Side-chain replacements in a minibinder for a DUF4160 protein

An asparagine sits on a short loop between two strands, a polar residue with leucines close by on either side. It belongs to our target, a DUF4160 domain-containing protein from Enterobacterales, and facing it is a helical minibinder of 76 residues. All the structures and binding outcomes here come from computation, and none has been measured.

Target sequence: MPVILRLNGLKFFFYSNYGNPREPAHIHIRNAAGEAKFWTDGAVKVSRNDGFDTRTIRALTKMIEHNQTLFVEARNDYFS

Starting binder: QPEMTEEEKEEERRMLEEFRRMAEEIEKDPDLSPEEMEAKLNRALEKYPGASEPQLIKLIDVALAVMREFLRRRKQ

The asparagine is target N8. The binder's second helix lies along target residues L5 to N8, while its third helix spans the strands and the target helix bearing M63, H66 and N67. Each design is made from, and compared with, the best one so far, which we call the baseline.

Design 1. Binder N42, in the second helix, hydrogen-bonds to the backbone of target R6 and N8 and rests against L7. What does the replacement N42W do? Prediction: affinity falls sharply, and the starting design remains the baseline. No reliable bound arrangement emerges. Tryptophan probably cannot reproduce the bonds of a small amide, and its ring may be too large to sit so near the target backbone.

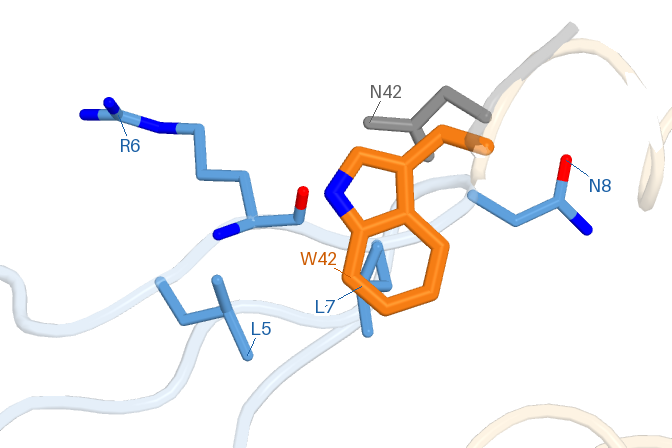
N42W overlaid on the baseline pose, with the old side chain gray, the new one orange, and target L5, R6, L7 and N8 blue. Here and below, any dashes link polar atoms that lie close in one sampled model; the text counts only contacts that most of the models share.

Design 2. Binder P2, in the opening loop, has no steady contact with the target. What comes of P2E? Prediction: affinity is about the same, so the baseline stands. The glutamate only grazes target R55. Opposite charges attract, but a passing encounter on a loop is probably worth little.

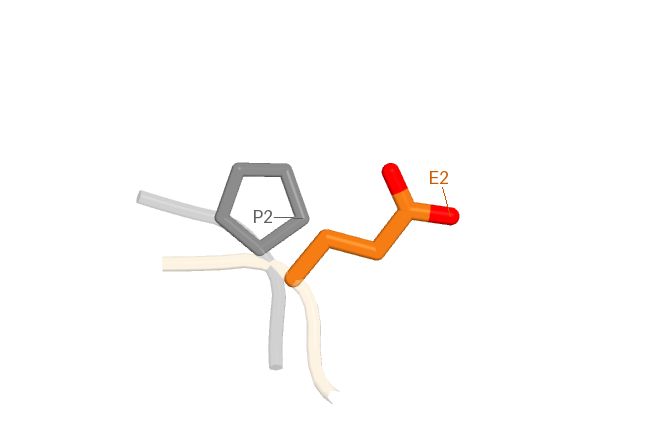
P2E on the binder, with no target residue near enough to be drawn.

Design 3. In the second helix, binder L45 lies against target L7 and N8. How does L45M compare? Prediction: affinity holds level, and leucine stays. Methionine touches the same two residues, which suggests that either hydrophobic side chain can cover this spot.

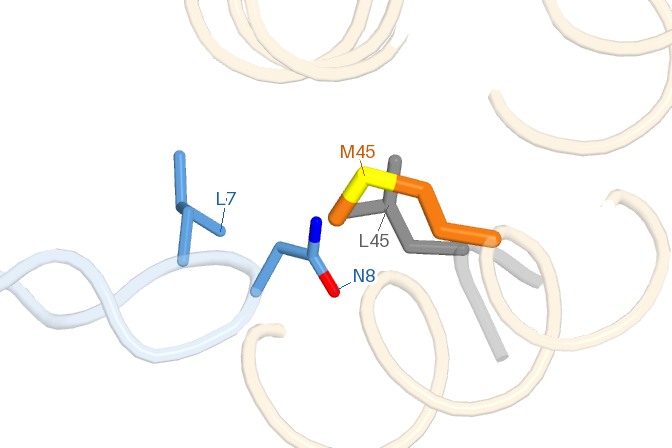
L45M beside target L7 and N8.

Design 4. Binder D61, in the third helix, touches target M63 and H66 and hydrogen-bonds to H66 and N67. What happens with D61S? Prediction: affinity is essentially unchanged, and the baseline keeps aspartate. Serine loses H66 but retains M63 and bonds to N67 through both side chain and backbone. The backbone of binder A65 also gains a bond to target N67, so the gains and losses may cancel.

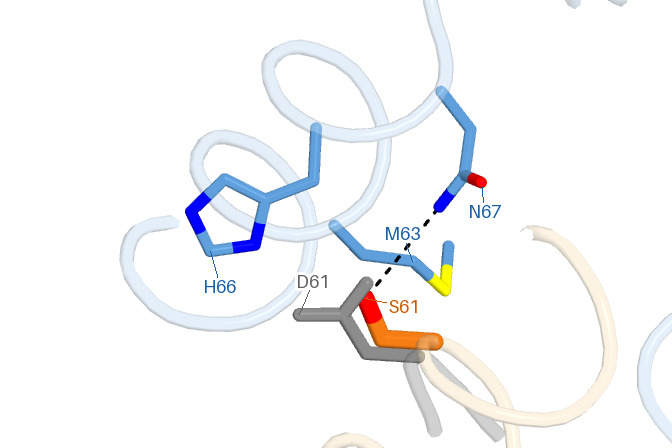
D61S with target M63, H66 and N67.

Design 5. Binder I60, in the third helix, nestles among target L7, L10, F12 and M63. What would you expect of I60T? Prediction: affinity rises, and this design becomes the baseline. Threonine keeps all four contacts and adds a hydrogen bond to target N8. The backbone of binder L56 now bonds to N8 too, although binder L45 loses touch with target L7. Threonine probably suits a hydrophobic patch with a polar rim, offering a methyl group to one and a hydroxyl to the other.

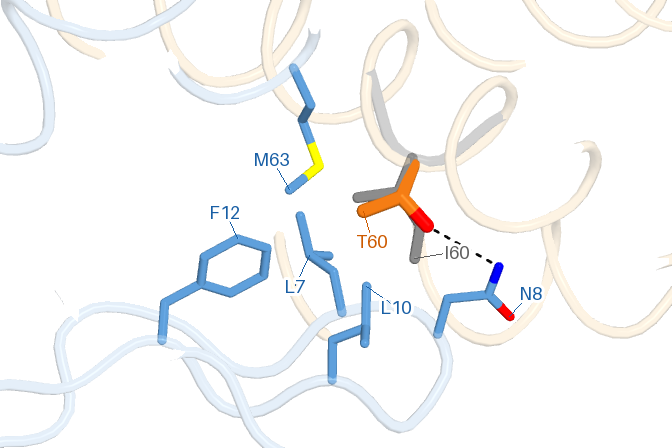
I60T among target L7, N8, L10, F12 and M63.

Design 6. Near the start of the third helix, binder E53 hydrogen-bonds to target N31 and leans on T56. Where does E53N take us? Prediction: affinity falls steeply, so glutamate is retained. Asparagine merely brushes target A33 and T56, and the bond to N31 is gone. The shorter reach is a likely cause, though losing the charge may also matter.

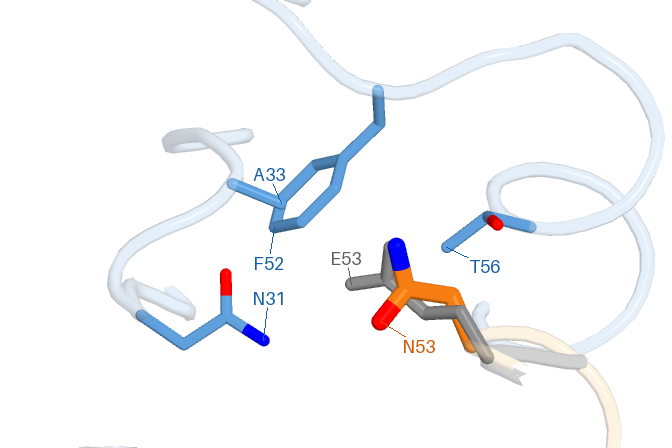
E53N near target N31, A33, F52 and T56.

Design 7. Return to binder N42, with its bonds to the backbone of target R6 and N8 and its contact with L7. How does N42L fare? Prediction: there is a large fall in affinity, and the baseline is unchanged. The binder cannot be placed on the target with confidence. Leucine is close to asparagine in size, so this result and the tryptophan one together point to the missing hydrogen bonds more than to bulk.

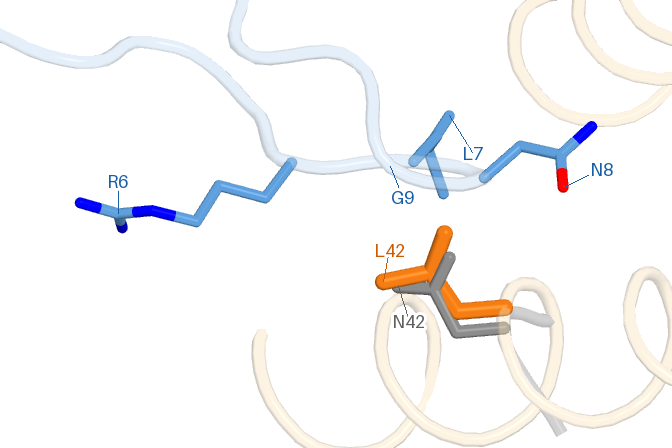
N42L overlaid on the baseline pose, beside target R6, L7, N8 and G9.

Design 8. In the third helix, binder L56 touches target N8 and bonds to it through the backbone, while binder I57 sits against target L10, A59, L60 and M63. What if L56N and I57K come together? Prediction: affinity falls a long way, and neither replacement is kept. There is no trustworthy pose to inspect. A lysine charge among hydrophobic residues is a plausible cause, but this pair does not separate the two effects.

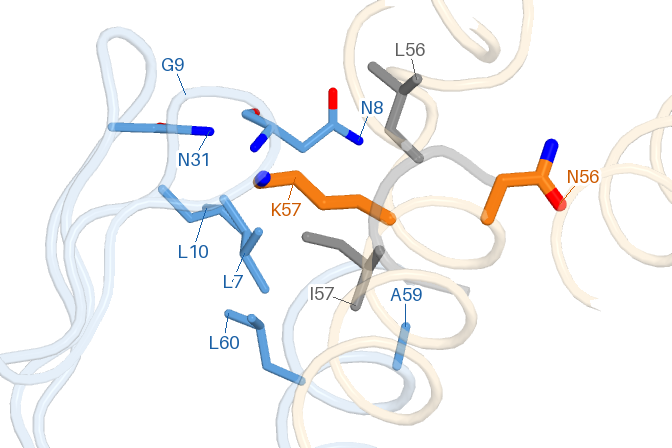
L56N and I57K overlaid on the baseline pose, near target L7, N8, L10, A59 and L60.

Design 9. Binder L64, midway along the third helix, contacts target L5, L7, F12, M63 and N67. What follows from L64P? Prediction: affinity falls heavily, and leucine stays. The modelled complex is too uncertain to show new contacts. Proline lacks the backbone hydrogen that a helix needs, so it probably distorts the helix as well as removing a well-buried side chain.

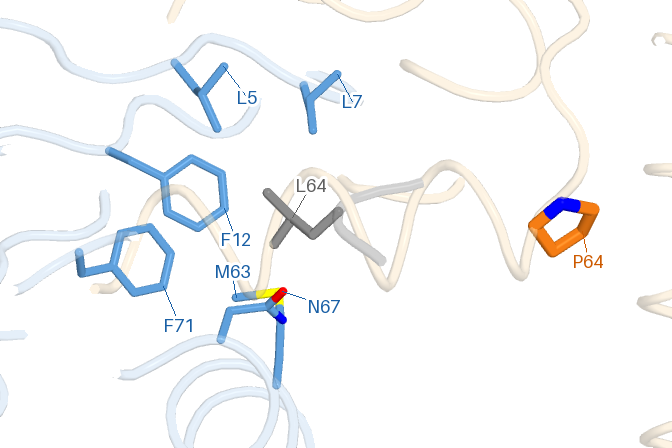
L64P overlaid on the baseline pose, among target L5, L7, F12, M63, N67 and F71.

Design 10. Binder L56 still touches and bonds to target N8, and binder D61 still engages target M63, H66 and N67. What do L56K and D61S do together? Prediction: affinity rises, and both join T60 in the baseline. K56 keeps only the backbone bond to N8, while S61 gives up H66, keeps M63 and bonds to N67 through side chain and backbone. Elsewhere, binder L64 reaches target F71, the binder's A65 backbone bonds to N67, and binder E53 leaves target T56. D61S alone makes little difference in design 4, which hints at a role for lysine or the combination, but that comparison uses an earlier baseline and L56K is not tested alone.

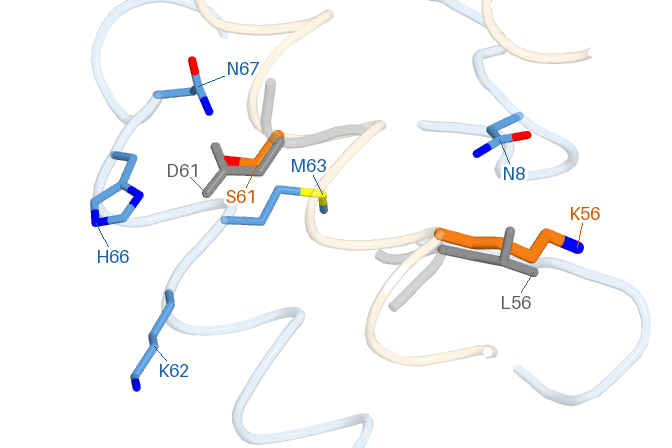
L56K and D61S with target N8, K62, M63, H66 and N67.

Design 11. Further along the third helix, binder A65 bonds through its backbone to target N67. Binder R68 bonds to N67 and the target's H66 backbone, and lies against L70. What is the effect of A65S with R68V? Prediction: affinity falls sharply, and both are set aside. Serine bonds to N67, but valine keeps only the L70 contact. Binder T60 and A63 gain contacts with target N8 and L7, respectively. Losing arginine's long-reaching hydrogen bonds is the likelier cost, though serine may contribute.

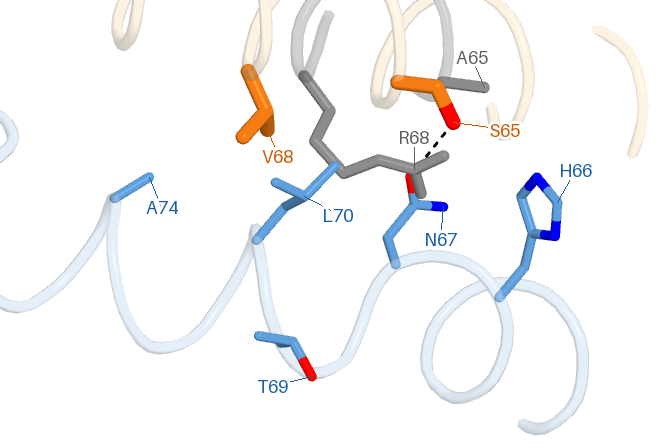
A65S and R68V beside target H66, N67, T69, L70 and A74.

Design 12. Binder E53 bonds to target N31, and binder L64 is surrounded by target L5, L7, F12, M63, N67 and F71. How about E53D with L64D? Prediction: affinity falls far below the baseline, which is retained. The binder's new D53 lacks the N31 bond and sits near the target's own D53, a like charge. Binder D64 bonds to N67 but otherwise touches only L5 and M63. Binder E38, T60 and A65 also lose contacts, while I57 gains one with target L10. Repulsion and a charge in a hydrophobic patch could each be costly, and we cannot apportion the loss.

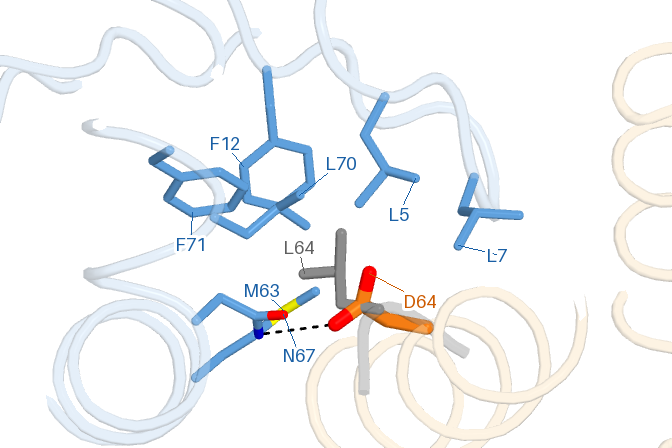
L64D among target L5, L7, F12, M63, N67, L70 and F71.

Design 13. Binder A63, in the third helix, only skims target L7. What does A63T bring? Prediction: affinity falls greatly, so alanine remains. Threonine makes the same faint contact, and binder L64 loses its contact with target L5. A branched side chain may disturb the helix or its seating, but the contacts do not fully explain so large a change.

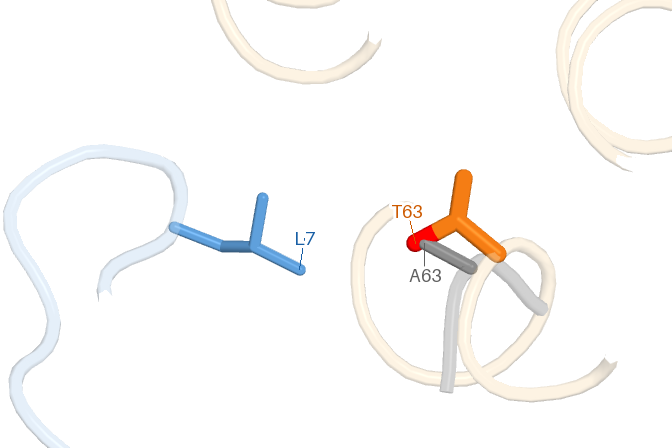
A63T next to target L7.

Design 14. Binder T60 touches target L7, L10, F12 and M63 and hydrogen-bonds to N8. What would T60N do? Prediction: affinity falls, and threonine keeps its place. Asparagine contacts only L7, bonding to its backbone. Binder K56 loses its bond to N8, although binder A63 and M67 gain contacts with target L7 and L5, respectively. Taken with isoleucine, this suggests that the position does best with hydrophobic contact and a bond to N8 together.

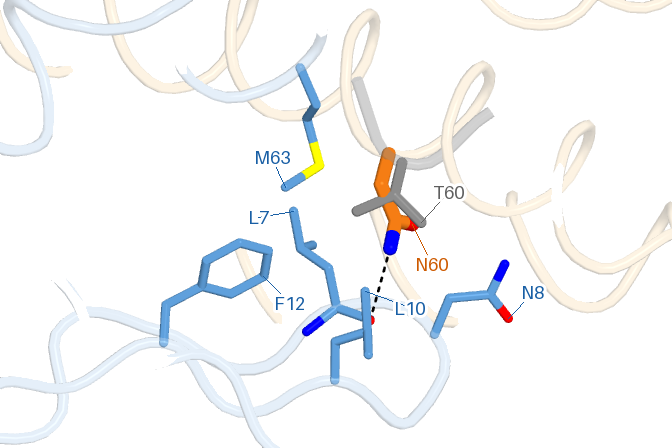
T60N among target L7, N8, L10, F12 and M63.

Design 15. Binder P54, in the first turn of the third helix, rests on target R55. How does P54V turn out? Prediction: affinity rises, and valine is carried into the baseline. It keeps R55 and also reaches target A59. The added hydrophobic contact with the target helix is the likely benefit.

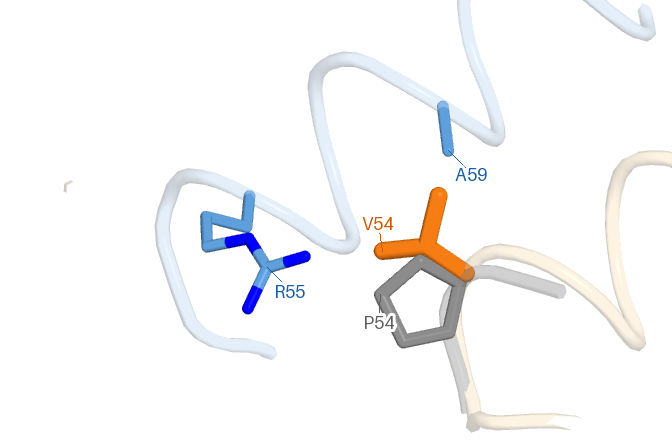
P54V beside target R55 and A59.

Design 16. Binder E17, in the first helix, makes no lasting contact with the target. What does reversing its charge with E17R do? Prediction: affinity stays much the same, as does the baseline's claim to first place. Arginine finds no steady partner on the target either, presumably because the position lies away from the interface, and glutamate is kept.

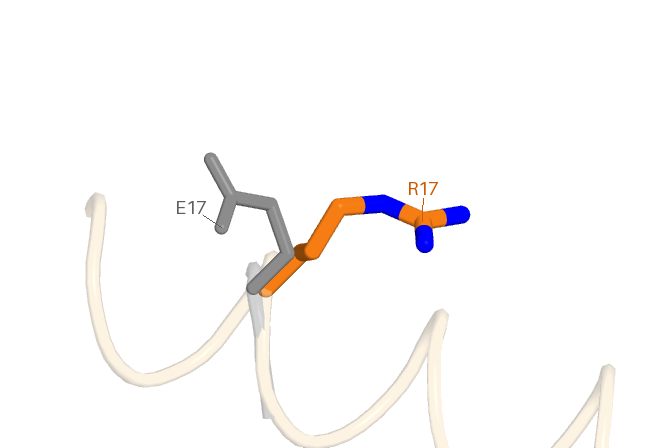
E17R on the binder, with no target residue close enough to appear.

Design 17. Binder L59, in the third helix, lightly brushes target N8. What results from L59E? Prediction: affinity falls, and leucine is retained. Glutamate also just brushes N8, but binder E38 loses its bond to the target's R6 backbone, and binder I57 loses contact with target T56. The effect appears indirect, perhaps because the new charge shifts how the binder's helices sit together.

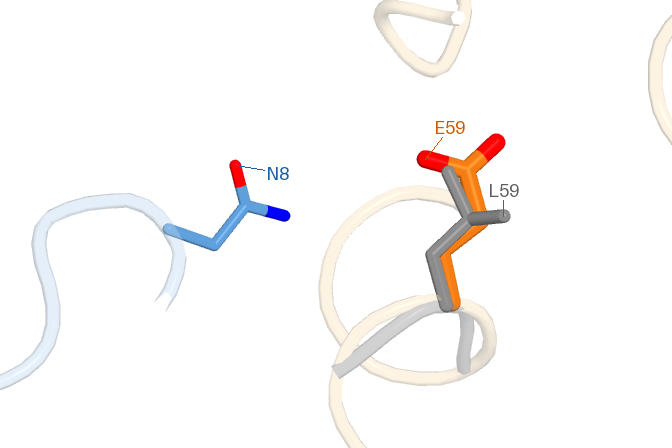
L59E near target N8.

The best design overall is design 15, which carries P54V, L56K, I60T and D61S. Its predicted affinity is far above that of the start, and its interface is modelled with confidence.

Final binder: QPEMTEEEKEEERRMLEEFRRMAEEIEKDPDLSPEEMEAKLNRALEKYPGASEVQKIKLTSVALAVMREFLRRRKQ

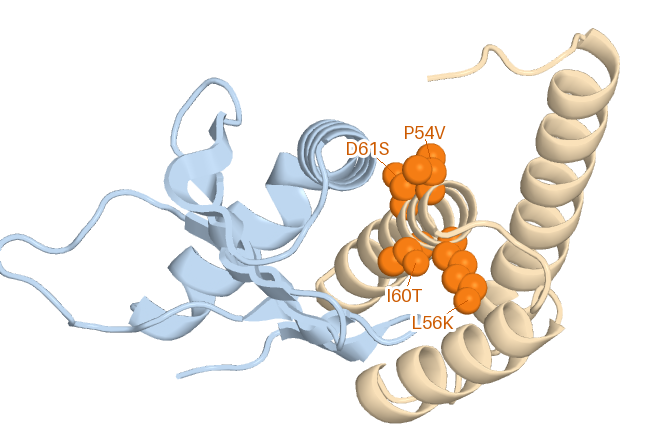
The whole final complex, with the target pale blue, the binder pale orange and the side chains that differ from the start as orange spheres.

So what does this target want from a binder? The predictions favor a hydrophobic center bordered by well-placed hydrogen bonds. Binder I57 and L64 supply the center, covering target L5, L7, F12, L60, M63 and F71 between them. At binder position 60, threonine does better than isoleucine or asparagine, apparently because it both touches that patch and bonds to target N8.

Around the border, the predictions favor binder N42 for the backbone of target R6 and N8, and probably the long R68 for target H66 and N67. Glutamate is preferred to asparagine at binder position 53, although its bond to target N31 is not among the final contacts. Valine at 54 extends the contact along the target helix, and K56 with S61 is favored as a pair.

They disfavor hydrophobic replacements for binder N42, proline at 64, threonine at 63 and glutamate at 59. The last two show that a residue can matter while hardly meeting the target. Charges at 57 and 64 also look unfavorable, though that evidence comes only from paired replacements. At binder positions 2, 17 and 45, the replacements tried leave predicted affinity about where it is.